User: The target is a bacterial addiction module toxin of the RelE/StbE family.

Target sequence: MSFALVTTQHFERRARKFLRKHPDLRQALRDTLDGLCRDPFQPKLKLHPLSGNLGGVQAVSVTYSYRVTLLVRVTEQEIVLLDIGTHDEVYR

Starting antibody Fv, with heavy (HC) and light (LC) chains each numbered sequentially: VH: QVQLVQSGAEVKKPGASVKVSCKAFGYNFNRYDMHWVRQAPGQGLEWVGWIDPSDGDTNYAQKFQGRVTMTRDTSISTAYMELSRLRSDDTAVYYCARYSSSSPALDIWGQGTMVTVSS VL: DIQMTQSPSSVSASVGDRVTIACRASESIGTYLNWYQQRPGKAPQLLIYAASNLQSGVPSRFSGSGSGTDFTLTINSLQPEDFATYYCQQNYNQPFTFGGGTKLEIK

In silico complex, binder last:
Amino acid sequence: MSFALVTTQHFERRARKFLRKHPDLRQALRDTLDGLCRDPFQPKLKLHPLSGNLGGVQAVSVTYSYRVTLLVRVTEQEIVLLDIGTHDEVYR
Amino acid sequence: QVQLVQSGAEVKKPGASVKVSCKAFGYNFNRYDMHWVRQAPGQGLEWVGWIDPSDGDTNYAQKFQGRVTMTRDTSISTAYMELSRLRSDDTAVYYCARYSSSSPALDIWGQGTMVTVSS
Amino acid sequence: DIQMTQSPSSVSASVGDRVTIACRASESIGTYLNWYQQRPGKAPQLLIYAASNLQSGVPSRFSGSGSGTDFTLTINSLQPEDFATYYCQQNYNQPFTFGGGTKLEIK
Repeated sequence: MSFALVTTQHFERRARKFLRKHPDLRQALRDTLDGLCRDPFQPKLKLHPLSGNLGGVQAVSVTYSYRVTLLVRVTEQEIVLLDIGTHDEVYR
Repeated sequence: QVQLVQSGAEVKKPGASVKVSCKAFGYNFNRYDMHWVRQAPGQGLEWVGWIDPSDGDTNYAQKFQGRVTMTRDTSISTAYMELSRLRSDDTAVYYCARYSSSSPALDIWGQGTMVTVSS
Repeated sequence: DIQMTQSPSSVSASVGDRVTIACRASESIGTYLNWYQQRPGKAPQLLIYAASNLQSGVPSRFSGSGSGTDFTLTINSLQPEDFATYYCQQNYNQPFTFGGGTKLEIK
């Protein structure tokens, strides 16, 4: 079952800055976003709740070092993209 | 212990400028956008703009373009908002507020800085 | 700019009452709607984010609902500390506009 990605202006800005710093990770990010569309629950994405927040914000891995945070809205079949950064940047 | 502490009240004459500071405590200042919101006496909240402390990128509401400048000093975890060519309808409390993408929302607010513009 | 309309502009209620405050956006904003509480003389405080999620430390008598253009904040069993002004804010598109506020007064 496929999911639509919904972005925010904050995510778009953070993703552009991320890719300027890490141009070599463009394909890894694209693969992560494509994977989210197909199935956000697949094990390789390592979907998990963000620590200290019970409101449903979750994270997936882009690489060992980098995460994307998001909300999964199962009923609407939507994924709201929130932020991108290192583990320490997104888990505080 | 996460908090934002703003500079004290200011009284200015029309045509002057004011610079309000907002010092962050208890979190990584560079990681969160800082928003500025004002409130005229007896009125609602009005969004002024934001600054990204990591690189100084800004975005301002059109109403303030050309009069507002937002800056920061990352070495002291402090954001600044400067408003120039003041007029009486700029009289307001000016708040800084941290944007958390984990909410996503303005989750921590400063105490506010009263700016009074009068002749 | 996205216009945010709150209603009512004020409401008078008693301790223990249930109160509902509405917020309408001029275009669809998905669930990018936050609620803030402002007590007299104080800075606003985040109450609800993403339409329906309670901020940490907010009492469970507060709830939010809605998506698209129509949103509500509900307070069950009002307490004395709930007499304040409530603002919605969209954070879908800049400028991140606020509603005009709803003042909740003691009857």

None of these binders has been made or tested; all structures and outcomes are predictions.

What does HC Asp55Thr do as a first step?

Expert: HC Asp55, in CDR-H2, forms a salt bridge with target Lys17. The replacement scores below the start, which remains the current lead. No reliable pose emerges, but losing the charge pair is a likely cause.

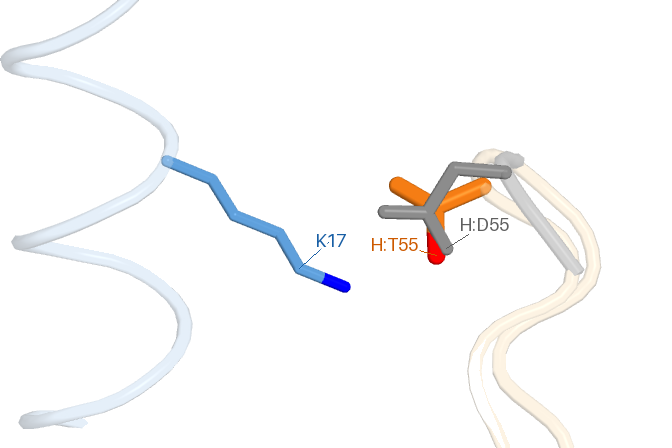
HC Asp55Thr overlaid on the earlier pose near target Lys17, with the old side chain gray, the new orange and target residues blue. Here and below, any dashes link polar atoms that lie close in one sampled model; the text counts only contacts that most of the models share.

User: What about HC Ser101Gln?

Expert: This CDR-H3 serine rests against target Asp83 and hydrogen-bonds to it. Predicted affinity falls with glutamine. Its placement is uncertain, though it may be too long for the space.

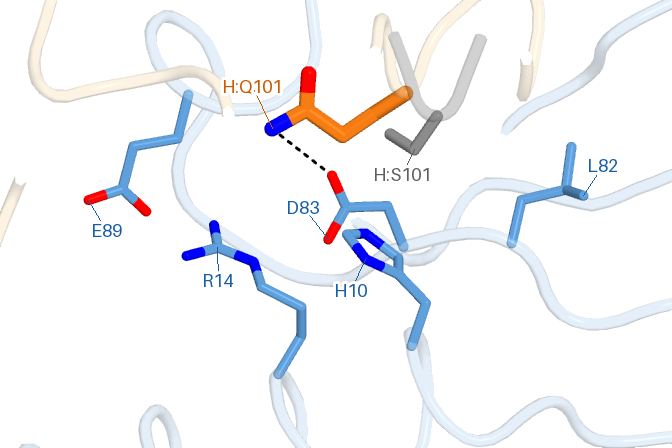
HC Ser101Gln with target His10, Asp83 and Glu89.

User: And HC Arg31Asn?

Expert: In CDR-H1, the arginine pairs with target Asp83 and contacts Glu89, but lies near the target's positive Arg14. The prediction is about level, so arginine stays. Asparagine meets target Arg92 instead, and relief from repulsion may offset the lost salt bridge.

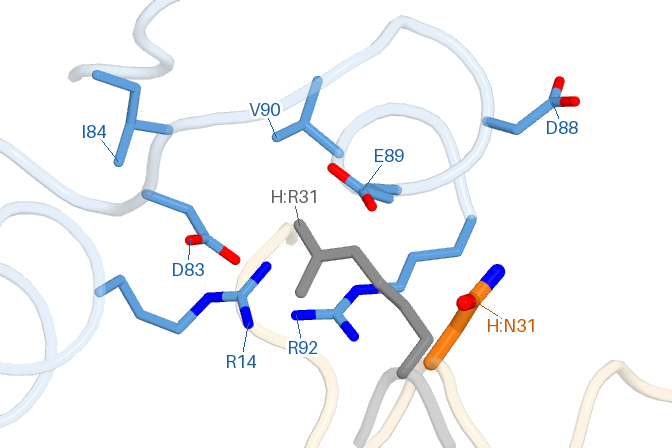
HC Arg31Asn with target Arg14, Asp83, Glu89 and Arg92.

User: How does HC Asp33Tyr fare?

Expert: This CDR-H1 aspartate makes a salt bridge to target Arg13 and a hydrogen bond to target His10. Tyrosine is expected to hurt. There is no dependable pose, but a bulky neutral ring presumably cannot replace the charge pair.

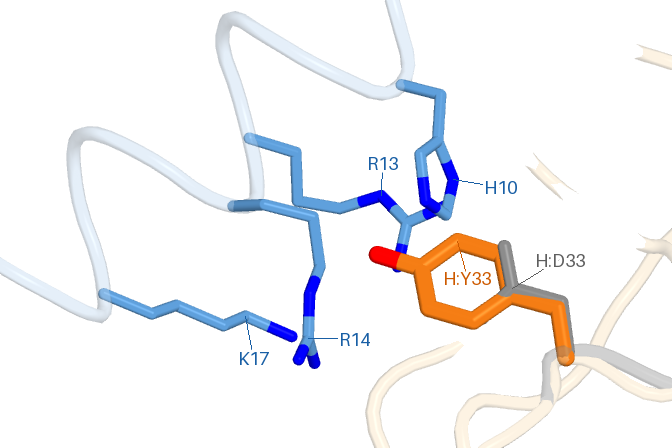
HC Asp33Tyr overlaid on the earlier pose near target His10 and Arg13.

User: What happens with HC Asp55Arg?

Expert: This replaces an acidic partner of target Lys17 with a base. It is a predicted loss, with the pose unresolved. Arginine could repel the lysine, although the missing acid would explain the threonine result too.

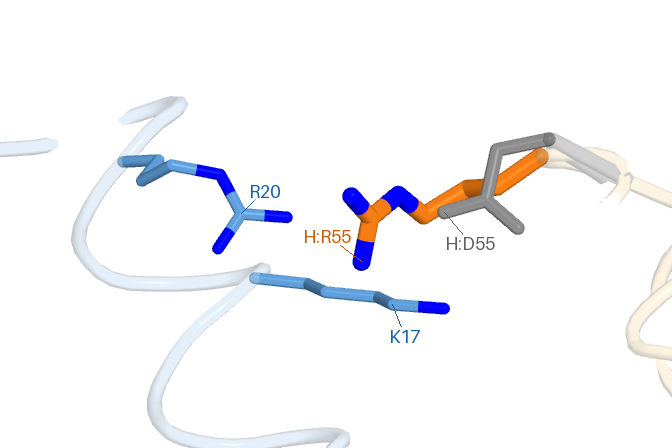
HC Asp55Arg overlaid on the earlier pose near target Lys17 and Arg20.

User: And LC Gly30Ser?

Expert: The glycine, in CDR-L1, has no lasting contact with the target. Serine scores above it, making this variant the current lead. A new hydrogen bond to target Glu78 probably accounts for the gain.

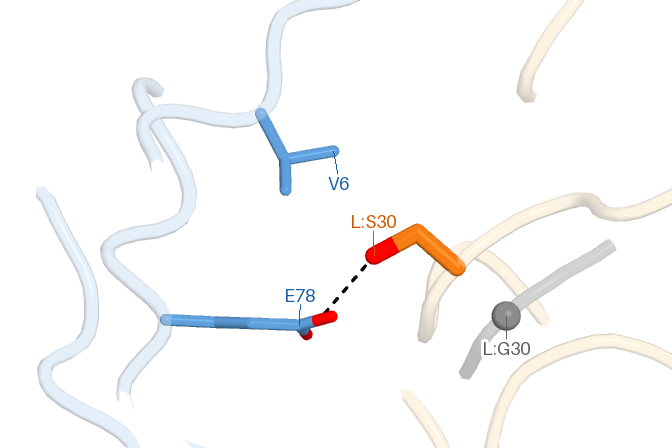
LC Gly30Ser with target Val6 and Glu78.

User: What does LC Gln94Asp do?

Expert: This CDR-L3 glutamine lies against target Gln9, hydrogen-bonding through both backbone and side chain. Predicted affinity rises sharply, and aspartate is carried forward. Only the backbone bond survives, and LC Asn93 also loses its bond to Gln9, while HC Arg31 and HC Asp57 settle against target Asp88 and Lys17, respectively. These contacts do not readily explain so large a gain.

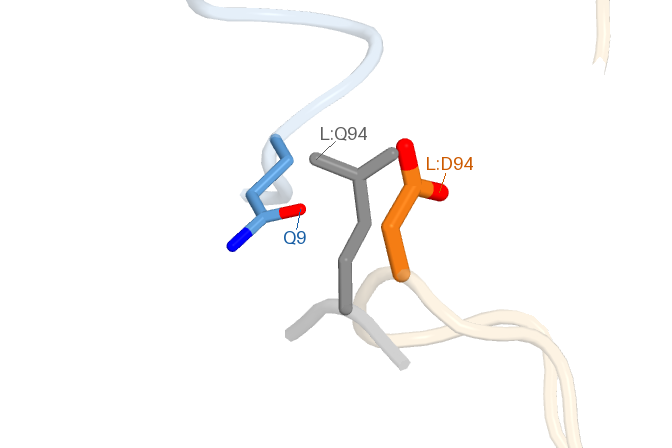
LC Gln94Asp with target Gln9.

User: How about LC Asn91Ser?

Expert: This CDR-L3 asparagine makes no consistent target contact. The variant scores about even with the current lead and is set aside. Serine only grazes target Thr8, and a new bond from LC Tyr32 to the backbone of target Val6 apparently adds little.

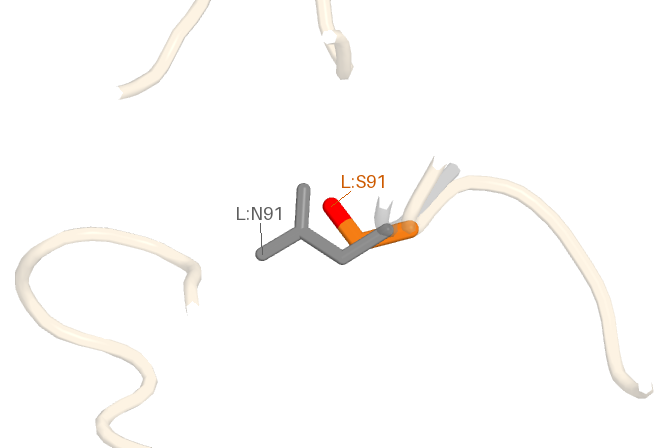
LC Asn91Ser, with no target residue near enough to draw.

User: And HC Asp33Ile?

Expert: In the current lead, the aspartate still pairs with target Arg13. Isoleucine brings a large predicted loss and no trustworthy pose. Together with the tyrosine result, this suggests the position needs its negative charge.

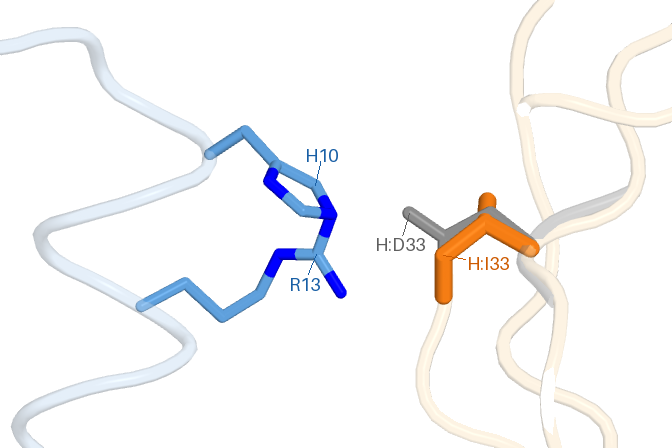
HC Asp33Ile overlaid on the earlier pose near target His10 and Arg13.

User: What if one step combines LC Tyr32Pro and LC Asn91Ser?

Expert: The CDR-L1 tyrosine touches target Thr8 and Val80 and bonds to the backbone of target Leu81; the asparagine has no regular partner. The pair is expected to help and enters the current lead. Proline keeps the Val80 contact, serine brushes Thr8, and LC Tyr92 now rests on target Val6. Since serine alone changes little, proline probably drives the gain, perhaps by letting neighboring residues seat better.

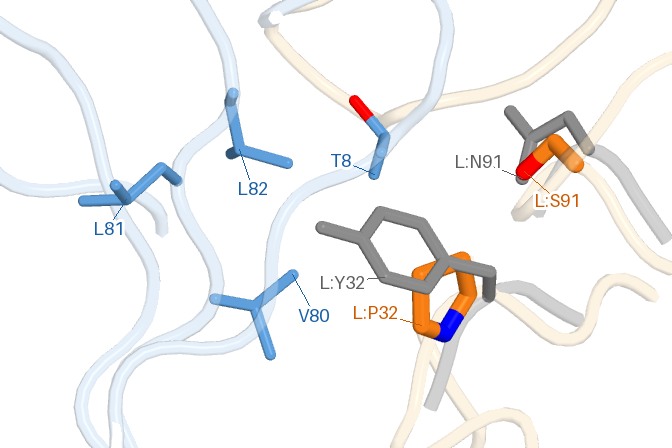
LC Tyr32Pro and LC Asn91Ser with target Thr8, Val80 and Leu81.

User: What about HC Pro104Tyr?

Expert: This CDR-H3 proline sits against target Leu82. Predicted affinity falls steeply, so proline stays. Tyrosine also reaches target Thr8, Val80 and the Leu81 backbone, but LC Tyr92 loses target Val6. The extra contacts may come at the cost of crowding or altered loop shape.

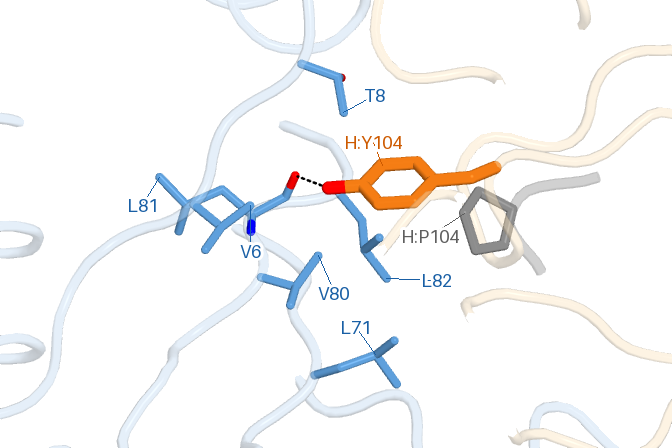
HC Pro104Tyr with target Thr8, Val80, Leu81 and Leu82.

User: And LC Thr31Leu with LC Pro32Ile?

Expert: The threonine touches target Arg73, and the proline target Val80. The result is a predicted gain, and both replacements are kept. Leucine spans target Leu71 and Arg73, isoleucine holds Val80, and HC Ser102 and LC Tyr49 pick up target Asn53 and Gly55, respectively. Aliphatic side chains plausibly suit this largely nonpolar patch, though neither replacement can be credited alone.

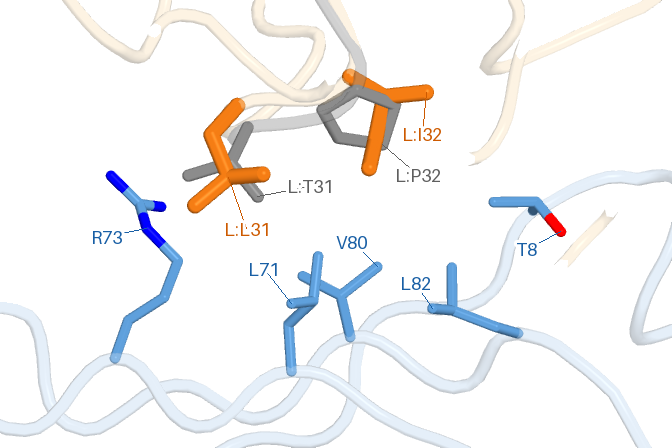
LC Thr31Leu and LC Pro32Ile with target Leu71, Arg73 and Val80.

User: How do HC Tyr99Arg and LC Ser91Phe fare together?

Expert: The CDR-H3 tyrosine leans on target His10, while the serine skims target Thr8. This pair scores far below the current lead. Arginine hydrogen-bonds to His10, phenylalanine finds no stable contact, and HC Ser101 and HC Arg31 lose their respective bonds to target Asp83 and Asp88. Either added charge near a basic helix or added bulk could be responsible.

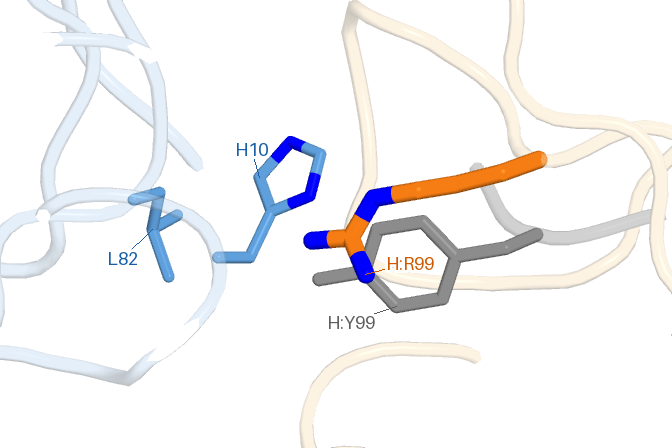
HC Tyr99Arg with target His10 and Leu82.

User: What does LC Ile32Tyr do?

Expert: The isoleucine contacts target Val80. Tyrosine is expected to hurt greatly. It adds target Thr8, Leu81 and Leu82 as partners, but LC Ser30, LC Tyr92 and HC Ser102 lose their holds on target Glu78, Val6 and Asn53. As at HC 104, a large ring seems to displace its neighbors.

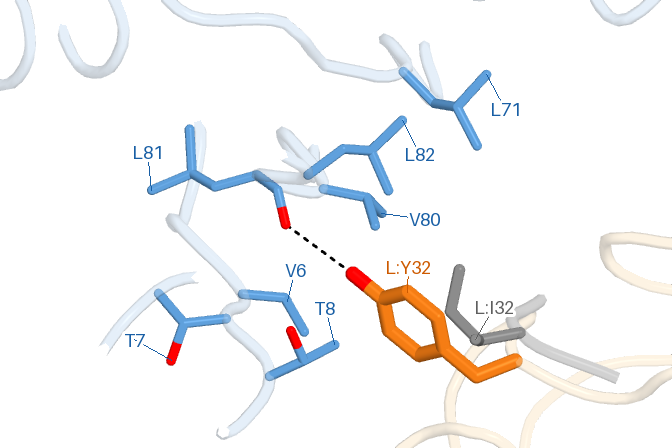
LC Ile32Tyr with target Val6, Thr8, Val80, Leu81 and Leu82.

User: And LC Tyr92His?

Expert: This CDR-L3 tyrosine covers target Val6 and shares a backbone-to-backbone hydrogen bond with target Gln9. Predicted affinity hardly moves, so tyrosine remains. Histidine keeps that bond and trades the Val6 contact for a bond to the backbone of target Thr7, seemingly an even exchange.

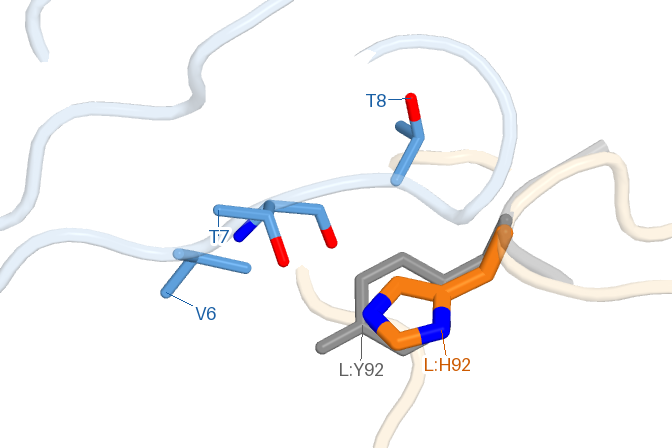
LC Tyr92His with target Val6, Thr7 and Thr8.

User: What about HC Ser102His with LC Asp94His?

Expert: The CDR-H3 serine bonds to target Asn53 and Arg92, and the aspartate contacts target Gln9. The pair scores roughly level with the current lead, which stands. HC His102 reaches target Leu50, Val57, Thr69, Val90 and Arg92, and LC His94 adds a bond to Gln9, but packing against target Asp88 and Val6 is lost. Gains and losses may cancel.

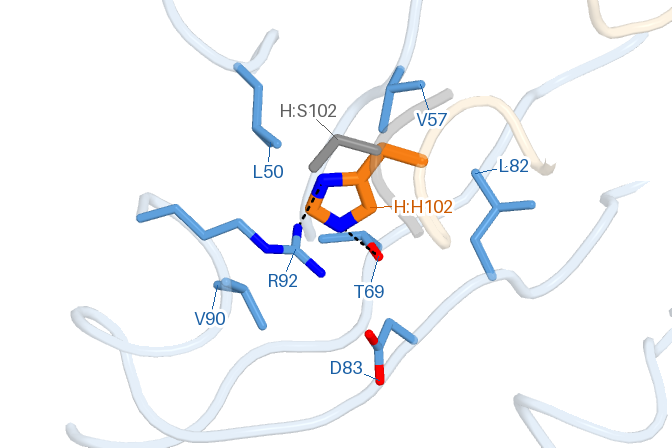
HC Ser102His with target Leu50, Val57, Thr69, Val90 and Arg92.

User: Which design ranks highest, and what does this target want?

Expert: The best carries LC Gly30Ser, Thr31Leu, Tyr32Ile, Asn91Ser and Gln94Asp. It scores far above the start, with a confidently predicted interface.

Its sequence: VH: QVQLVQSGAEVKKPGASVKVSCKAFGYNFNRYDMHWVRQAPGQGLEWVGWIDPSDGDTNYAQKFQGRVTMTRDTSISTAYMELSRLRSDDTAVYYCARYSSSSPALDIWGQGTMVTVSS VL: DIQMTQSPSSVSASVGDRVTIACRASESISLILNWYQQRPGKAPQLLIYAASNLQSGVPSRFSGSGSGTDFTLTINSLQPEDFATYYCQQSYNDPFTFGGGTKLEIK

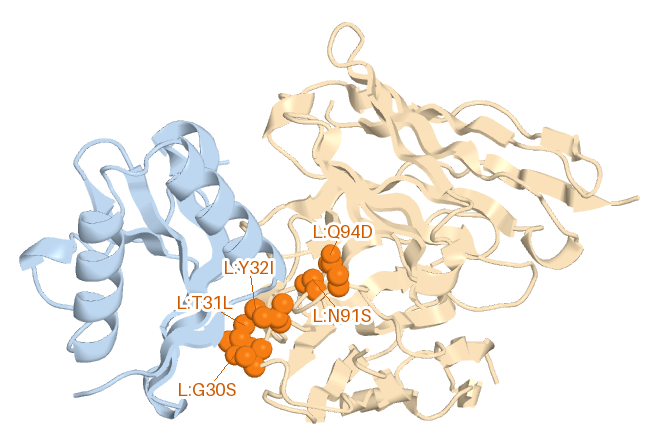
The final complex, with the target pale blue, the binder pale orange and side chains that differ from the start as orange spheres.

The predictions favor acids facing the target's helical Arg13 and Lys17, notably HC Asp33 and Asp55, with HC Asp52 and Asp57 also forming salt bridges. Against the target's strands, they favor a small hydrogen-bonding residue at LC 30 for Glu78, and aliphatic side chains at LC 31 and 32 over Leu71 and Val80. In CDR-H3, they support keeping compact Ser101 and Pro104 against target Asp83 and Leu82, and possibly Tyr99 against target His10. At LC 94, beside target Gln9, aspartate is preferred to glutamine, while HC 31 and LC 92 tolerate the alternatives tried.

They argue against removing the acids at HC 33 and 55, lengthening HC 101, or placing tyrosine at LC 32 or HC 104, where touching more of the target comes with much lower predicted affinity.